# Side-chain changes in a minibinder against CbiX

The target, cobalamin biosynthesis protein CbiX from Streptosporangiales (possibly one domain of it): MTGDRAVLAVGGHESLAAGTGGIRDPGRGLRTALGEHARAVVVPMTLGRDPGTARAAAQTLAWAARDRRPGDLLLAPPLGTVTHLVGWIRAAVVRAVPGADFRGAVLLVARAADPEADAELFKVARLVRRYLPVRWVEVALAGGDPDVAEGVERCRRLGAGEVVLVPASLVPLRPCSPADRAAGPLLGRAALAALVRERAAEAERRWRRGHDDGLASAPNHGHGHGHGHGHGGEGEPRHHDDFSEFIGMEPGEGAAHGRLHVRGG

The starting minibinder: METKKEELKRILREQLKEHSSLTDEEIDEIDDLDQFIVLFTAFYDQTADDEKGLDEMFKFESELFDLLIEAKAE

Folding the sequences together gives this model.
């Protein structure tokens, strides 16, 4: 007898601004939307550098849940983690530059935020450089230091013939000048829509399996802990290890990087 | 006469269909090979708590990106 849950996206500094593309702020904007929907699942449009958005959404949901039935309001896992972000940036780099012949610089761009979020972006850049054949990866912080224009100028002053701007968030980029290139978004429209639906579906599965509404596991510390993002399992491992089922890995290996049975040459 | 690009796309498509809640229609709307890889990694919940687990995962992803690079060269 329960109706479908509305899917509500909330965002912060890693997504388009509230009011754009259906994204709401996790406080007042979310509260207003919850007044219009008896049942909802909230998806944080975050990629691992903004635990505050999920935390704020959880607080708003917990407050609204006082007048609802258990399970009416769910908090989904975030769209992505820092681990996802590193991989998604790597994919965008590969799309934008073909590999070993590239002699320029890759400039990762995200909006400046608090010092911890900004520092995390430099860690992301280091990981991207470590795990791709592109040897020159730098960071710029829109509205911060270096800003995008300064980041580009520094690369050129140090000898970059080309600077490729790569988004390190869901915010699309535009080139600073005709001499620069901007990689496309980390997630295309179809992939983004699919992933939002999948995160909402995961929240619904967690509720069905164990009455986990996601609200107790929302991140609330800001940093310092590898699982500072919401805890999907509430102190219990997920019943289905999505990793093993998702890629067909053999049991018992953990994510020891199963064999996808895909070979490069 | 399947190219490496076509082969990789087919394999990733099959993996997404088998191991995710994505519908055939959702998968069919995705054209770019890098987006298939992005979605594949998105369903892999391996935010390991230590540096060794992360390193192994990123090295696994490097194999996928090497294949993507080879596929683009075709």
């Amino acid at each position: 007898m329960t109706g479908d849950r509305a899917v509500l996206a909330v965002g912060g500094h890693e997504s388009l601004a509230a009011g754009t593309g259906g994204i709401r702020d996790p406080g007042r904007g979310l509260r207003t939307a919850l007044g219009e929907h008896a049942r909802a699942v909230v998806v944080p449009m975050t990629l691992g550098r903004d635990p505050g958005t999920a935390r704020a959404a959880a607080q708003t949901l917990a407050w609204a849940a006082r007048d609802r039935r258990p399970g009416d309001l769910l908090l989904a896992p975030p769209l992505g983690t820092v681990t996802h972000l590193v991989g998604w940036i790597r994919a965008a780099v590969v799309r934008a530059v073909p590999g070993a012949d590239f002699r320029g610089a890759v400039l990762l761009v995200a909006r400046a935020a608090d010092p911890e979020a900004d520092a995390e972006l430099f860690k992301v850049a280091r990981l991207v450089r470590r795990y791709l054949p592109v040897r020159w990866v730098e960071v710029a912080l829109a509205g911060g230091d270096p800003d995008v224009a300064e980041g580009v100028e520094r690369c050129r002053r140090l000898g970059a013939g080309e600077v490729v701007l790569v988004p390190a968030s869901l915010v699309p980029l535009r080139p600073c000048s005709p001499a620069d290139r901007a990689a496309g978004p980390l997630l295309g429209r179809a992939a983004l829509a699919a992933l939002v639906r999948e995160r909402a579906a995961e929240a619904e599965r967690r509720w069905r399996r164990g009455h986990d509404d996601g609200l107790a596991s929302a991140p609330n510390h800001g940093h310092g802990h590898g699982h500072g993002h919401g805890h999907g399992g509430e102190g219990e491992p997920r019943h289905h290890d999505d990793f093993s089922e998702f890629i067909g890995m053999e049991p018992g290996e953990g994510a020891a990087h199963g064999r996808l049975h895909v070979r490069g040459g | 006469m399947e190219t490496k690009k076509e082969e990789l796309k087919r394999i990733l498509r099959e993996q997404l269909k088998e191991h995710s809640s994505l519908t055939d229609e959702e998968i069919d709307e995705i054209d770019d090979l890098d987006q298939f890889i992005v979605l594949f990694t998105a369903f892999y919940d391996q935010t390991a708590d230590d540096e060794k687990g992360l390193d192994e995962m990123f090295k696994f992803e490097s194999e996928l990106f090497d294949l993507l690079i080879e596929a683009k060269a075709e």

The site centred on two helical stretches of the target, T83 to A96 and A190 to R205, bordered by loops bearing Y131, L187 and L260. The binder approached mainly with helices 3 and 4. It has 74 residues, so every higher residue number below belongs to the target, and every lower one to the binder.

All structures were modelled, and every effect on binding was judged computationally from the modelled interface, without measurement. Each mutant was built on, and compared with, the working design, the best up to that point.

## 1. F36L

F36L came out ahead in the prediction and became the working design. Neither side chain at this helix 3 position made steady contact with the target. The binder settled a little differently, bringing L22 against E198, so any benefit was probably indirect.

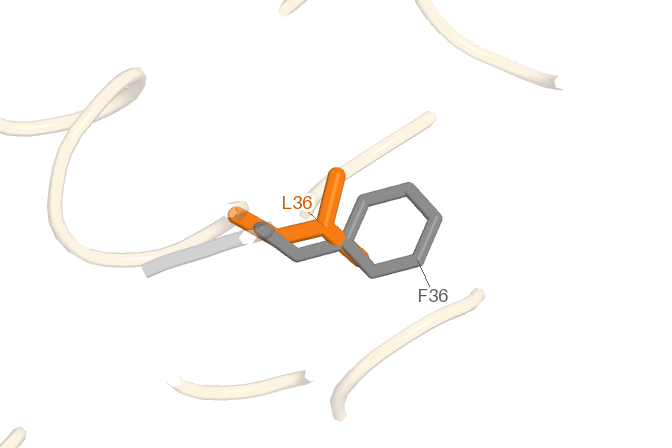
F36L, with the old side chain gray and the new one orange; target residues, blue in close-ups, are too distant to appear here. Throughout, dashed lines are the polar contacts of just the one model drawn; the description keeps to bonds found in a majority of the models.

## 2. V38D

V38D was expected to be a much weaker binder. In helix 3, valine had rested against W88 and L187. Aspartate kept the backbone hydrogen bond to W88, formed a salt bridge with R95, touched A191 and bonded to the G188 backbone. However, packing against W88 went, as did the hold of S21 and L22 on the helix around R197. In this setting, the new polar bonds may not have repaid the cost of shielding a charge from water.

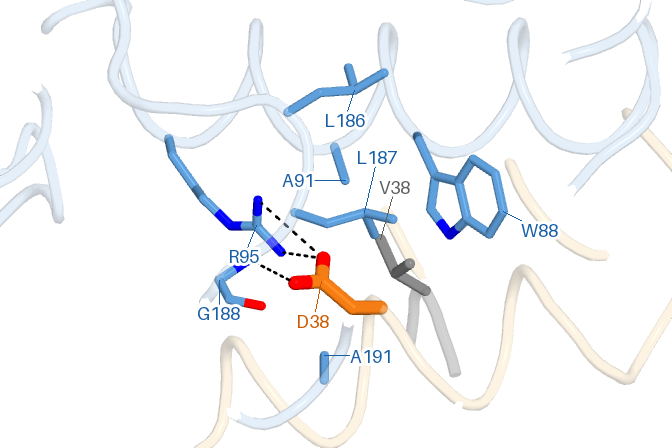
V38D among target residues W88, R95, L187, G188 and A191.

## 3. D50E/L54F/M57A/L64I

D50E/L54F/M57A/L64I was predicted to be harmful. In helix 4, F54 reached K123 and L127, but the short A57 nearly lost T83, and I64 gave up leucine's contact with L260. The loop residue E50 only grazed R238. Backbone hydrogen bonds to R90 and R199 also disappeared, and these losses together may have outweighed the new aromatic contact.

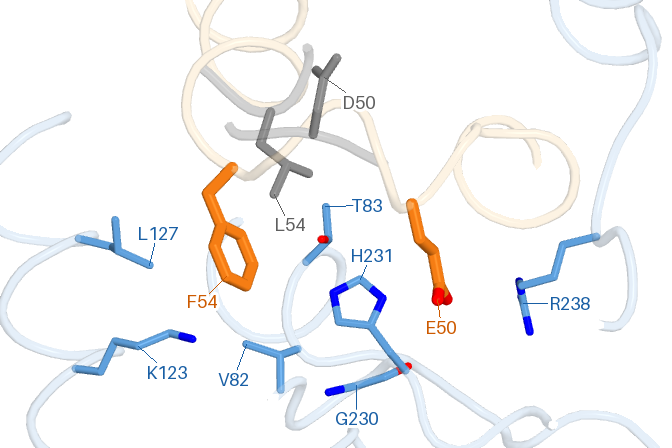
L54F and D50E with target residues T83, K123, L127 and R238.

## 4. E26Q/I30M/V38I/Y44L

E26Q/I30M/V38I/Y44L came out level in the prediction and was not kept. The binder adopted a different pose. Uncharged Q26 lost the salt bridge to R197, M30 retained A190 but not A191, and I38 moved from W88 and L187 to A191 and L195. L44 found T83 and H84, so new packing seemingly offset what was lost.

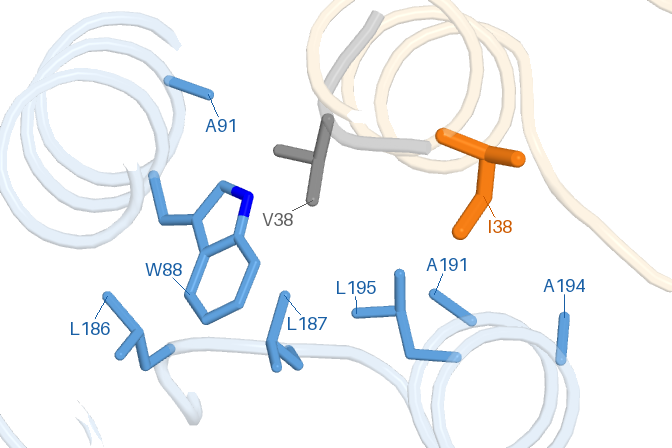
V38I with target residues W88, L187, A191 and L195.

## 5. E63M

E63M was predicted to be harmless, though no gain, and was set aside. This helix 4 glutamate had formed a salt bridge with R259, whereas methionine found no steady partner. That ion pair, on a target loop, apparently contributed little.

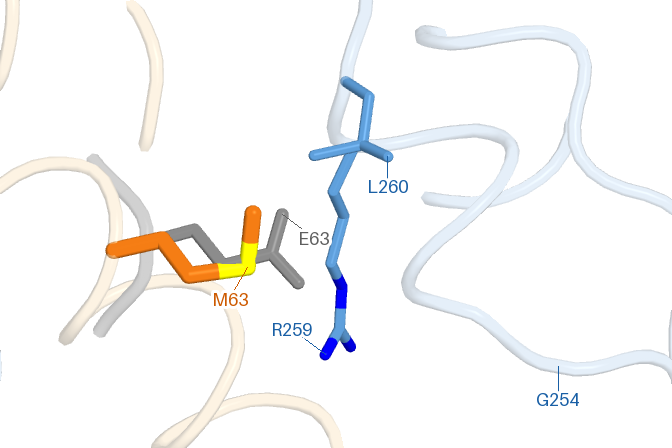
E63M near target residues G254, R259 and L260.

## 6. L22K/L54K/E56V/M57L

L22K/L54K/E56V/M57L was expected to reduce affinity sharply. The model could not place this binder reliably, so its contacts were unreadable. Previously, the loop residue L22 had lain against A194 and E198, and M57 against T83, while L54 and E56 had contributed little contact. Lysine may have suited the place beside A194 poorly, but no single change could be blamed.

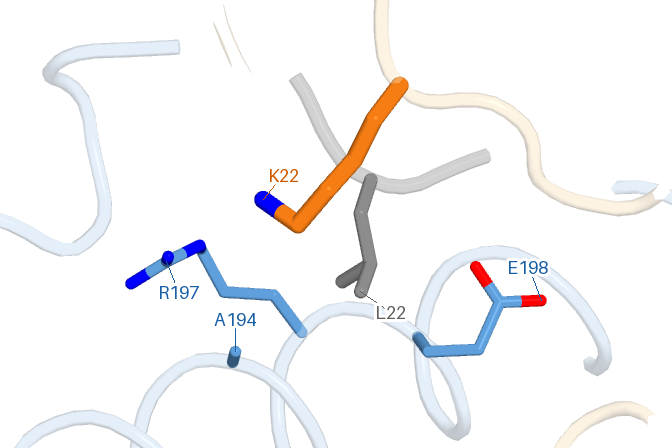
L22K with target residues A194, R197 and E198.

## 7. E7T/L22W/F40Y/D55F

E7T/L22W/F40Y/D55F fell far behind in the prediction. F55 still touched Y131 but could not reproduce aspartate's hydrogen bond to it or the salt bridge to R130. Y40 almost let go of L260, and T7 made no contact. The bulky W22 traded A194 for R197 and hydrogen-bonded to E198, while S21 and E26 lost ground nearby. Extra helix 3 packing against A191 and A194 apparently did not compensate.

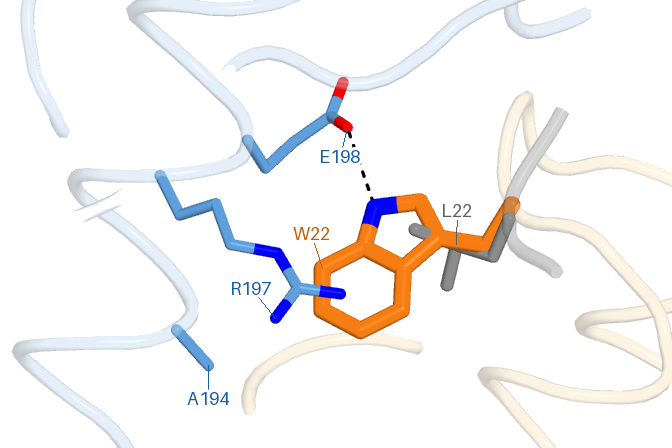
L22W with target residues A194, R197 and E198, the old binder overlaid on the new pose.

## 8. K52G

K52G was expected neither to help nor to hurt, and was not adopted. Neither residue engaged the target steadily, although F60 gained contact with F243. Glycine usually destabilizes helices, but this position near the start of helix 4 seemed to tolerate it.

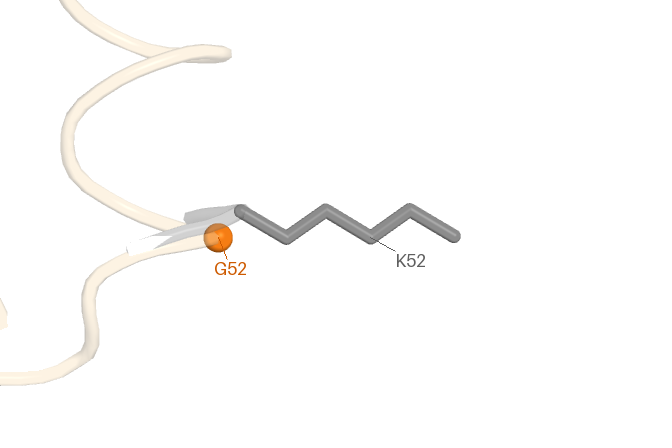
K52G, the old binder overlaid on the new pose, with no target residue close enough to show.

## 9. E26R/T41V/F58Y/K72T

E26R/T41V/F58Y/K72T was expected to bind about as well as the working design, which stayed. R26 lost the salt bridge to R197, and T72 was too short for lysine's bonds to the target backbone. V41 exchanged a hydrogen bond to W88 for packing against H84, G87 and W88. Y58 preserved most of phenylalanine's contacts, though not L127. Gains along helix 3 may have balanced the losses.

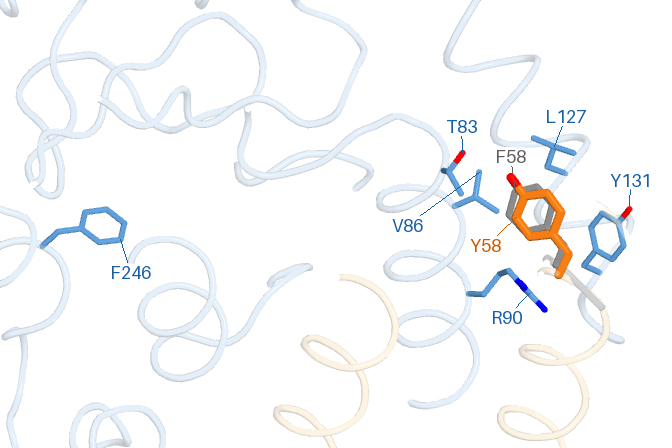
F58Y among target residues T83, V86, R90, L127 and Y131.

## 10. K72R

K72R left predicted affinity essentially unchanged and was not retained. Near the end of helix 4, lysine had bonded to the backbone of V94, R95 and V97. Arginine kept the bonds to V94 and V97. Either long cation could plausibly serve the carbonyls exposed where this target helix ends.

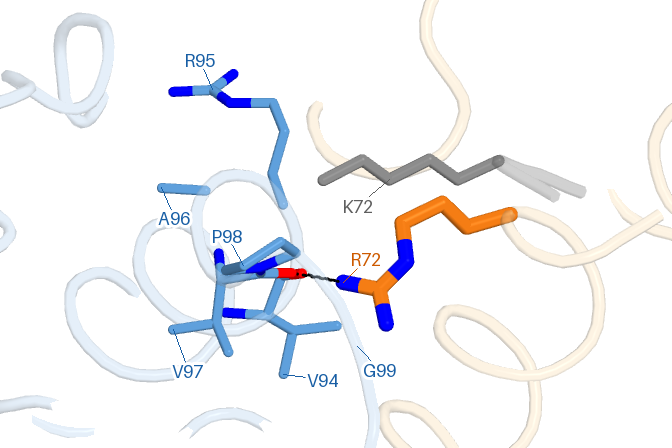
K72R beside target residues V94, R95 and V97.

## 11. Q15E/F43V/D45S/L54F

Q15E/F43V/D45S/L54F was expected to hurt. In helix 3, the smaller V43 scarcely reached E198, which phenylalanine had covered, and L39 slid from A191 to A194 and L195. F54 leaned on T83, S45 brushed H84, and E15 remained out of contact. Losing the ring at 43 was one plausible cause. L54F had also appeared in mutant 3, but was never tested alone.

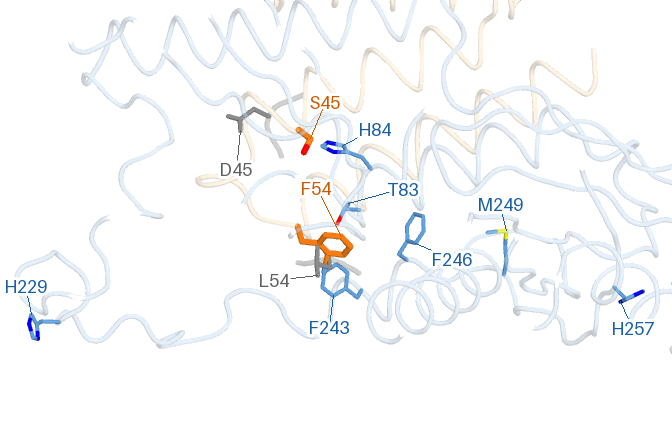
L54F and D45S with target residues including T83 and H84.

## 12. L22F/V38D/A42G/D45A

L22F/V38D/A42G/D45A was expected to be a stronger binder and became the working design. G42 gave up packing against L195 but added a backbone hydrogen bond to H84, keeping the one to R199. A45 nestled against T83 and H84, where aspartate had found no partner. T41 gained packing against G87 and W88, and L39 against L195, while F22 only skimmed A194.

D38 made the same contacts as in mutant 2, where it had fared badly alone. Smaller residues at 42 and 45 perhaps let helix 3 seat closely enough to accommodate it, though no variant separated these effects.

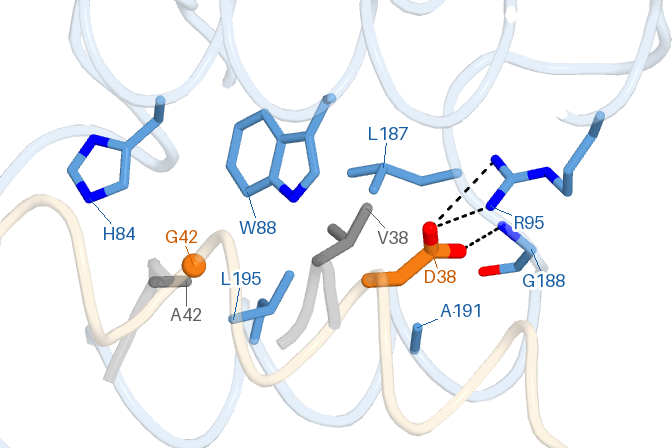
V38D and A42G with target residues H84, W88, R95, L187 and L195.

## 13. I37L/L54R/E61Q/F65L

I37L/L54R/E61Q/F65L was expected to enhance affinity, and all four changes were carried forward. L37 met A91 more fully than isoleucine had. In helix 4, R54 kept contact with T83, and L65 stayed against R90 and A91 while exchanging L132 for V94. Q61 replaced the salt bridge to R90 with a hydrogen bond and also bonded to the G87 backbone, as an amide donor can and a carboxylate cannot. D38 now lay against W88, and Q46 engaged H84. A closer overall fit to this target helix was the likely explanation.

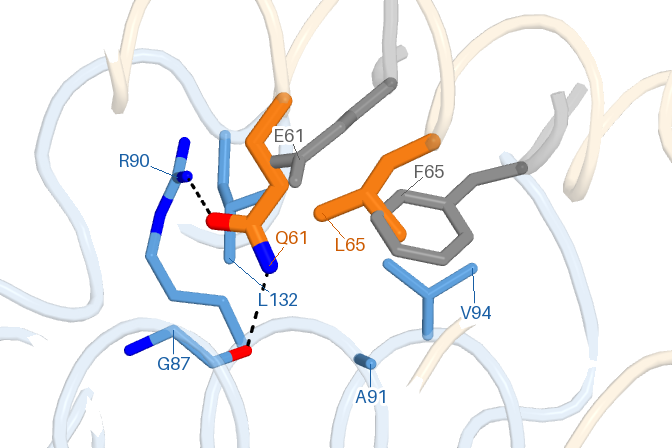
F65L and E61Q with target residues G87, R90, A91, V94 and L132.

## 14. S62L

S62L came out behind in the prediction. The helix 4 serine had hydrogen-bonded to R90 and the Y131 backbone, whereas leucine merely rested against Y131. The bonds from D55 to Y131 and from Q61 to R90 went too. This isolated change suggested that a small hydroxyl supported a polar network that nonpolar bulk disrupted.

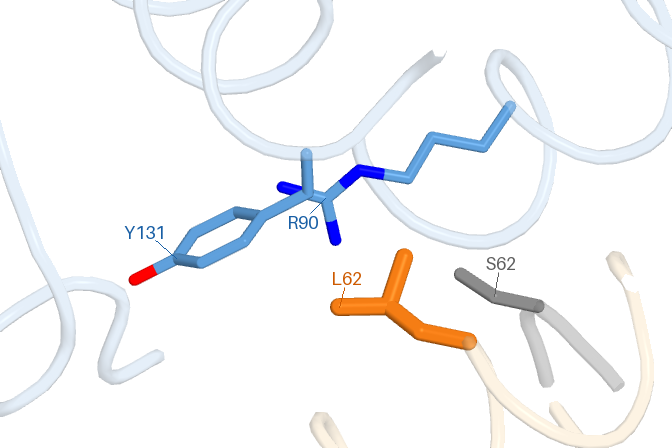
S62L beside target residues R90 and Y131.

## 15. E56A/Q61N/L68R/K72R

E56A/Q61N/L68R/K72R was predicted to be very harmful. N61, a methylene shorter than glutamine, lost the bonds to G87 and R90. The charged R68 barely reached V94, a natural partner for leucine, and R72 lost the backbone bonds. A56 gave up only a faint contact with H261. Since K72R alone had been tolerated earlier, positions 61 and 68 were the likelier causes.

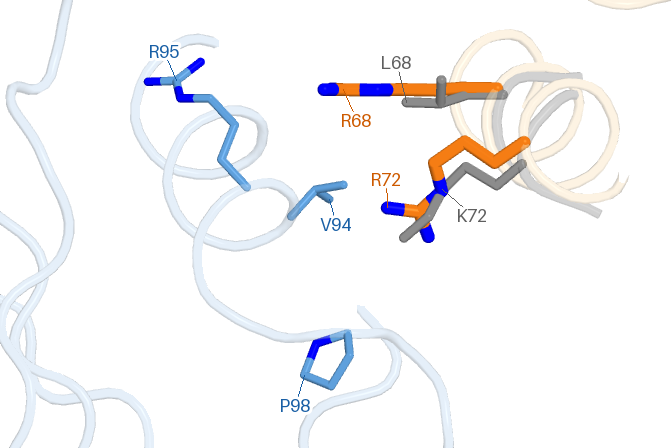
K72R and L68R with target residues V94, R95 and P98, the old binder overlaid on the new pose.

## 16. I11N/D38L/D55E/F58L

I11N/D38L/D55E/F58L was expected to be a far weaker binder. L38 stayed against W88 and L187 and added A91, but could not pair with R95. The longer E55 missed the hydrogen bond to Y131. L58 retained only V86 from the patch that phenylalanine had spanned, losing T83, R90 and Y131. Position 11 stayed out of contact. The weakened grip of helix 4 probably contributed.

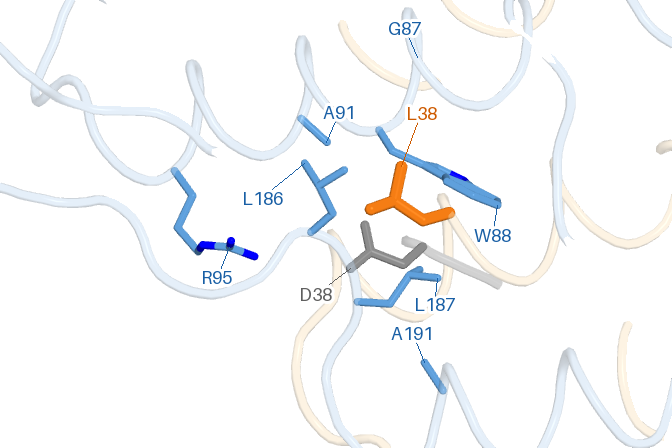
D38L among target residues W88, A91, R95 and L187.

## 17. D50V/E51K/F58W/F60H

D50V/E51K/F58W/F60H was expected to hurt greatly. W58 kept phenylalanine's partners and added L127 and a backbone hydrogen bond to R90. The more polar H60 lost V262, and Q46 came away from R199. Positions 50 and 51 made no steady contact before or after, although the binder lost negative charge facing an arginine-rich target. The contacts alone did not explain so large a setback.

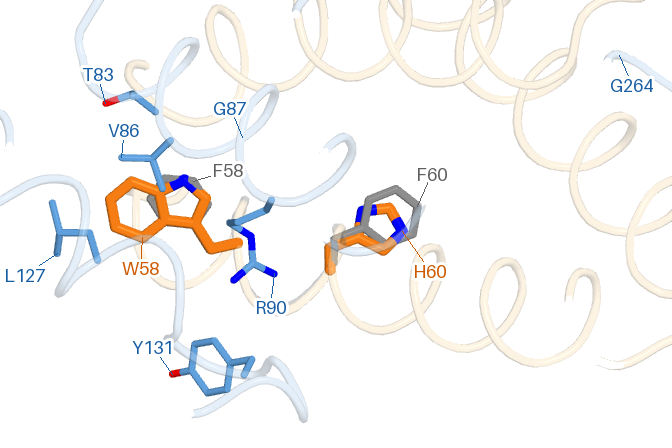
F58W and F60H with target residues including T83, V86, R90, L127 and Y131.

## What the target wants from a binder

The best design was mutant 13, which came out far ahead of the start in the prediction and had a confidently modelled interface. It carried L22F/F36L/I37L/V38D/A42G/D45A/L54R/E61Q/F65L.

Its sequence: METKKEELKRILREQLKEHSSFTDEEIDEIDDLDQLLDLFTGFYAQTADDEKGRDEMFKFQSELLDLLIEAKAE

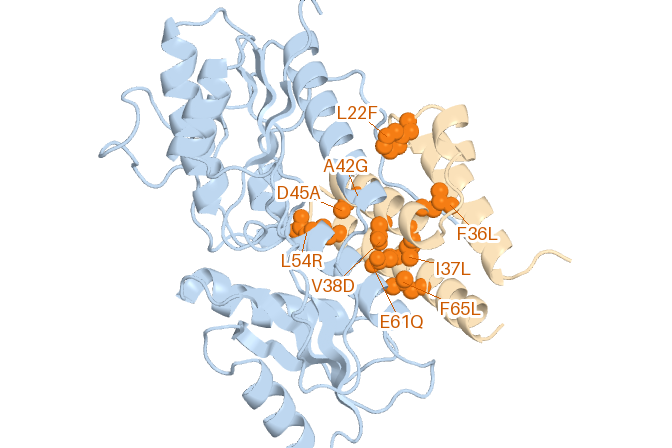
The final complex, with the target pale blue, the binder pale orange and side chains that differ from the start as orange spheres.

The predictions favored close packing of binder helices 3 and 4 along target residues T83 to R95. In helix 3, this meant small residues at 42 and 45 near H84, leucine at 37 against A91, and a retained ring at 43 against E198. Aspartate at 38, paired with R95, was favored only with accompanying changes.

In helix 4, they favored phenylalanine or possibly tyrosine at 58, and nonpolar side chains at 65, 68 and 69 around V94. The polar network around G87, R90 and Y131 was best served by D55, Q61 and S62. Most of these preferences rested on combined changes and remained tentative.

The clearest things to avoid in the predictions were leucine at 62 and aspartate introduced alone at 38. Shortening 58 or 61, or placing a charge at 22 or 68, was also suspect. The salt bridges from 26 and 63 appeared dispensable, and additional contacts did not by themselves ensure stronger predicted binding.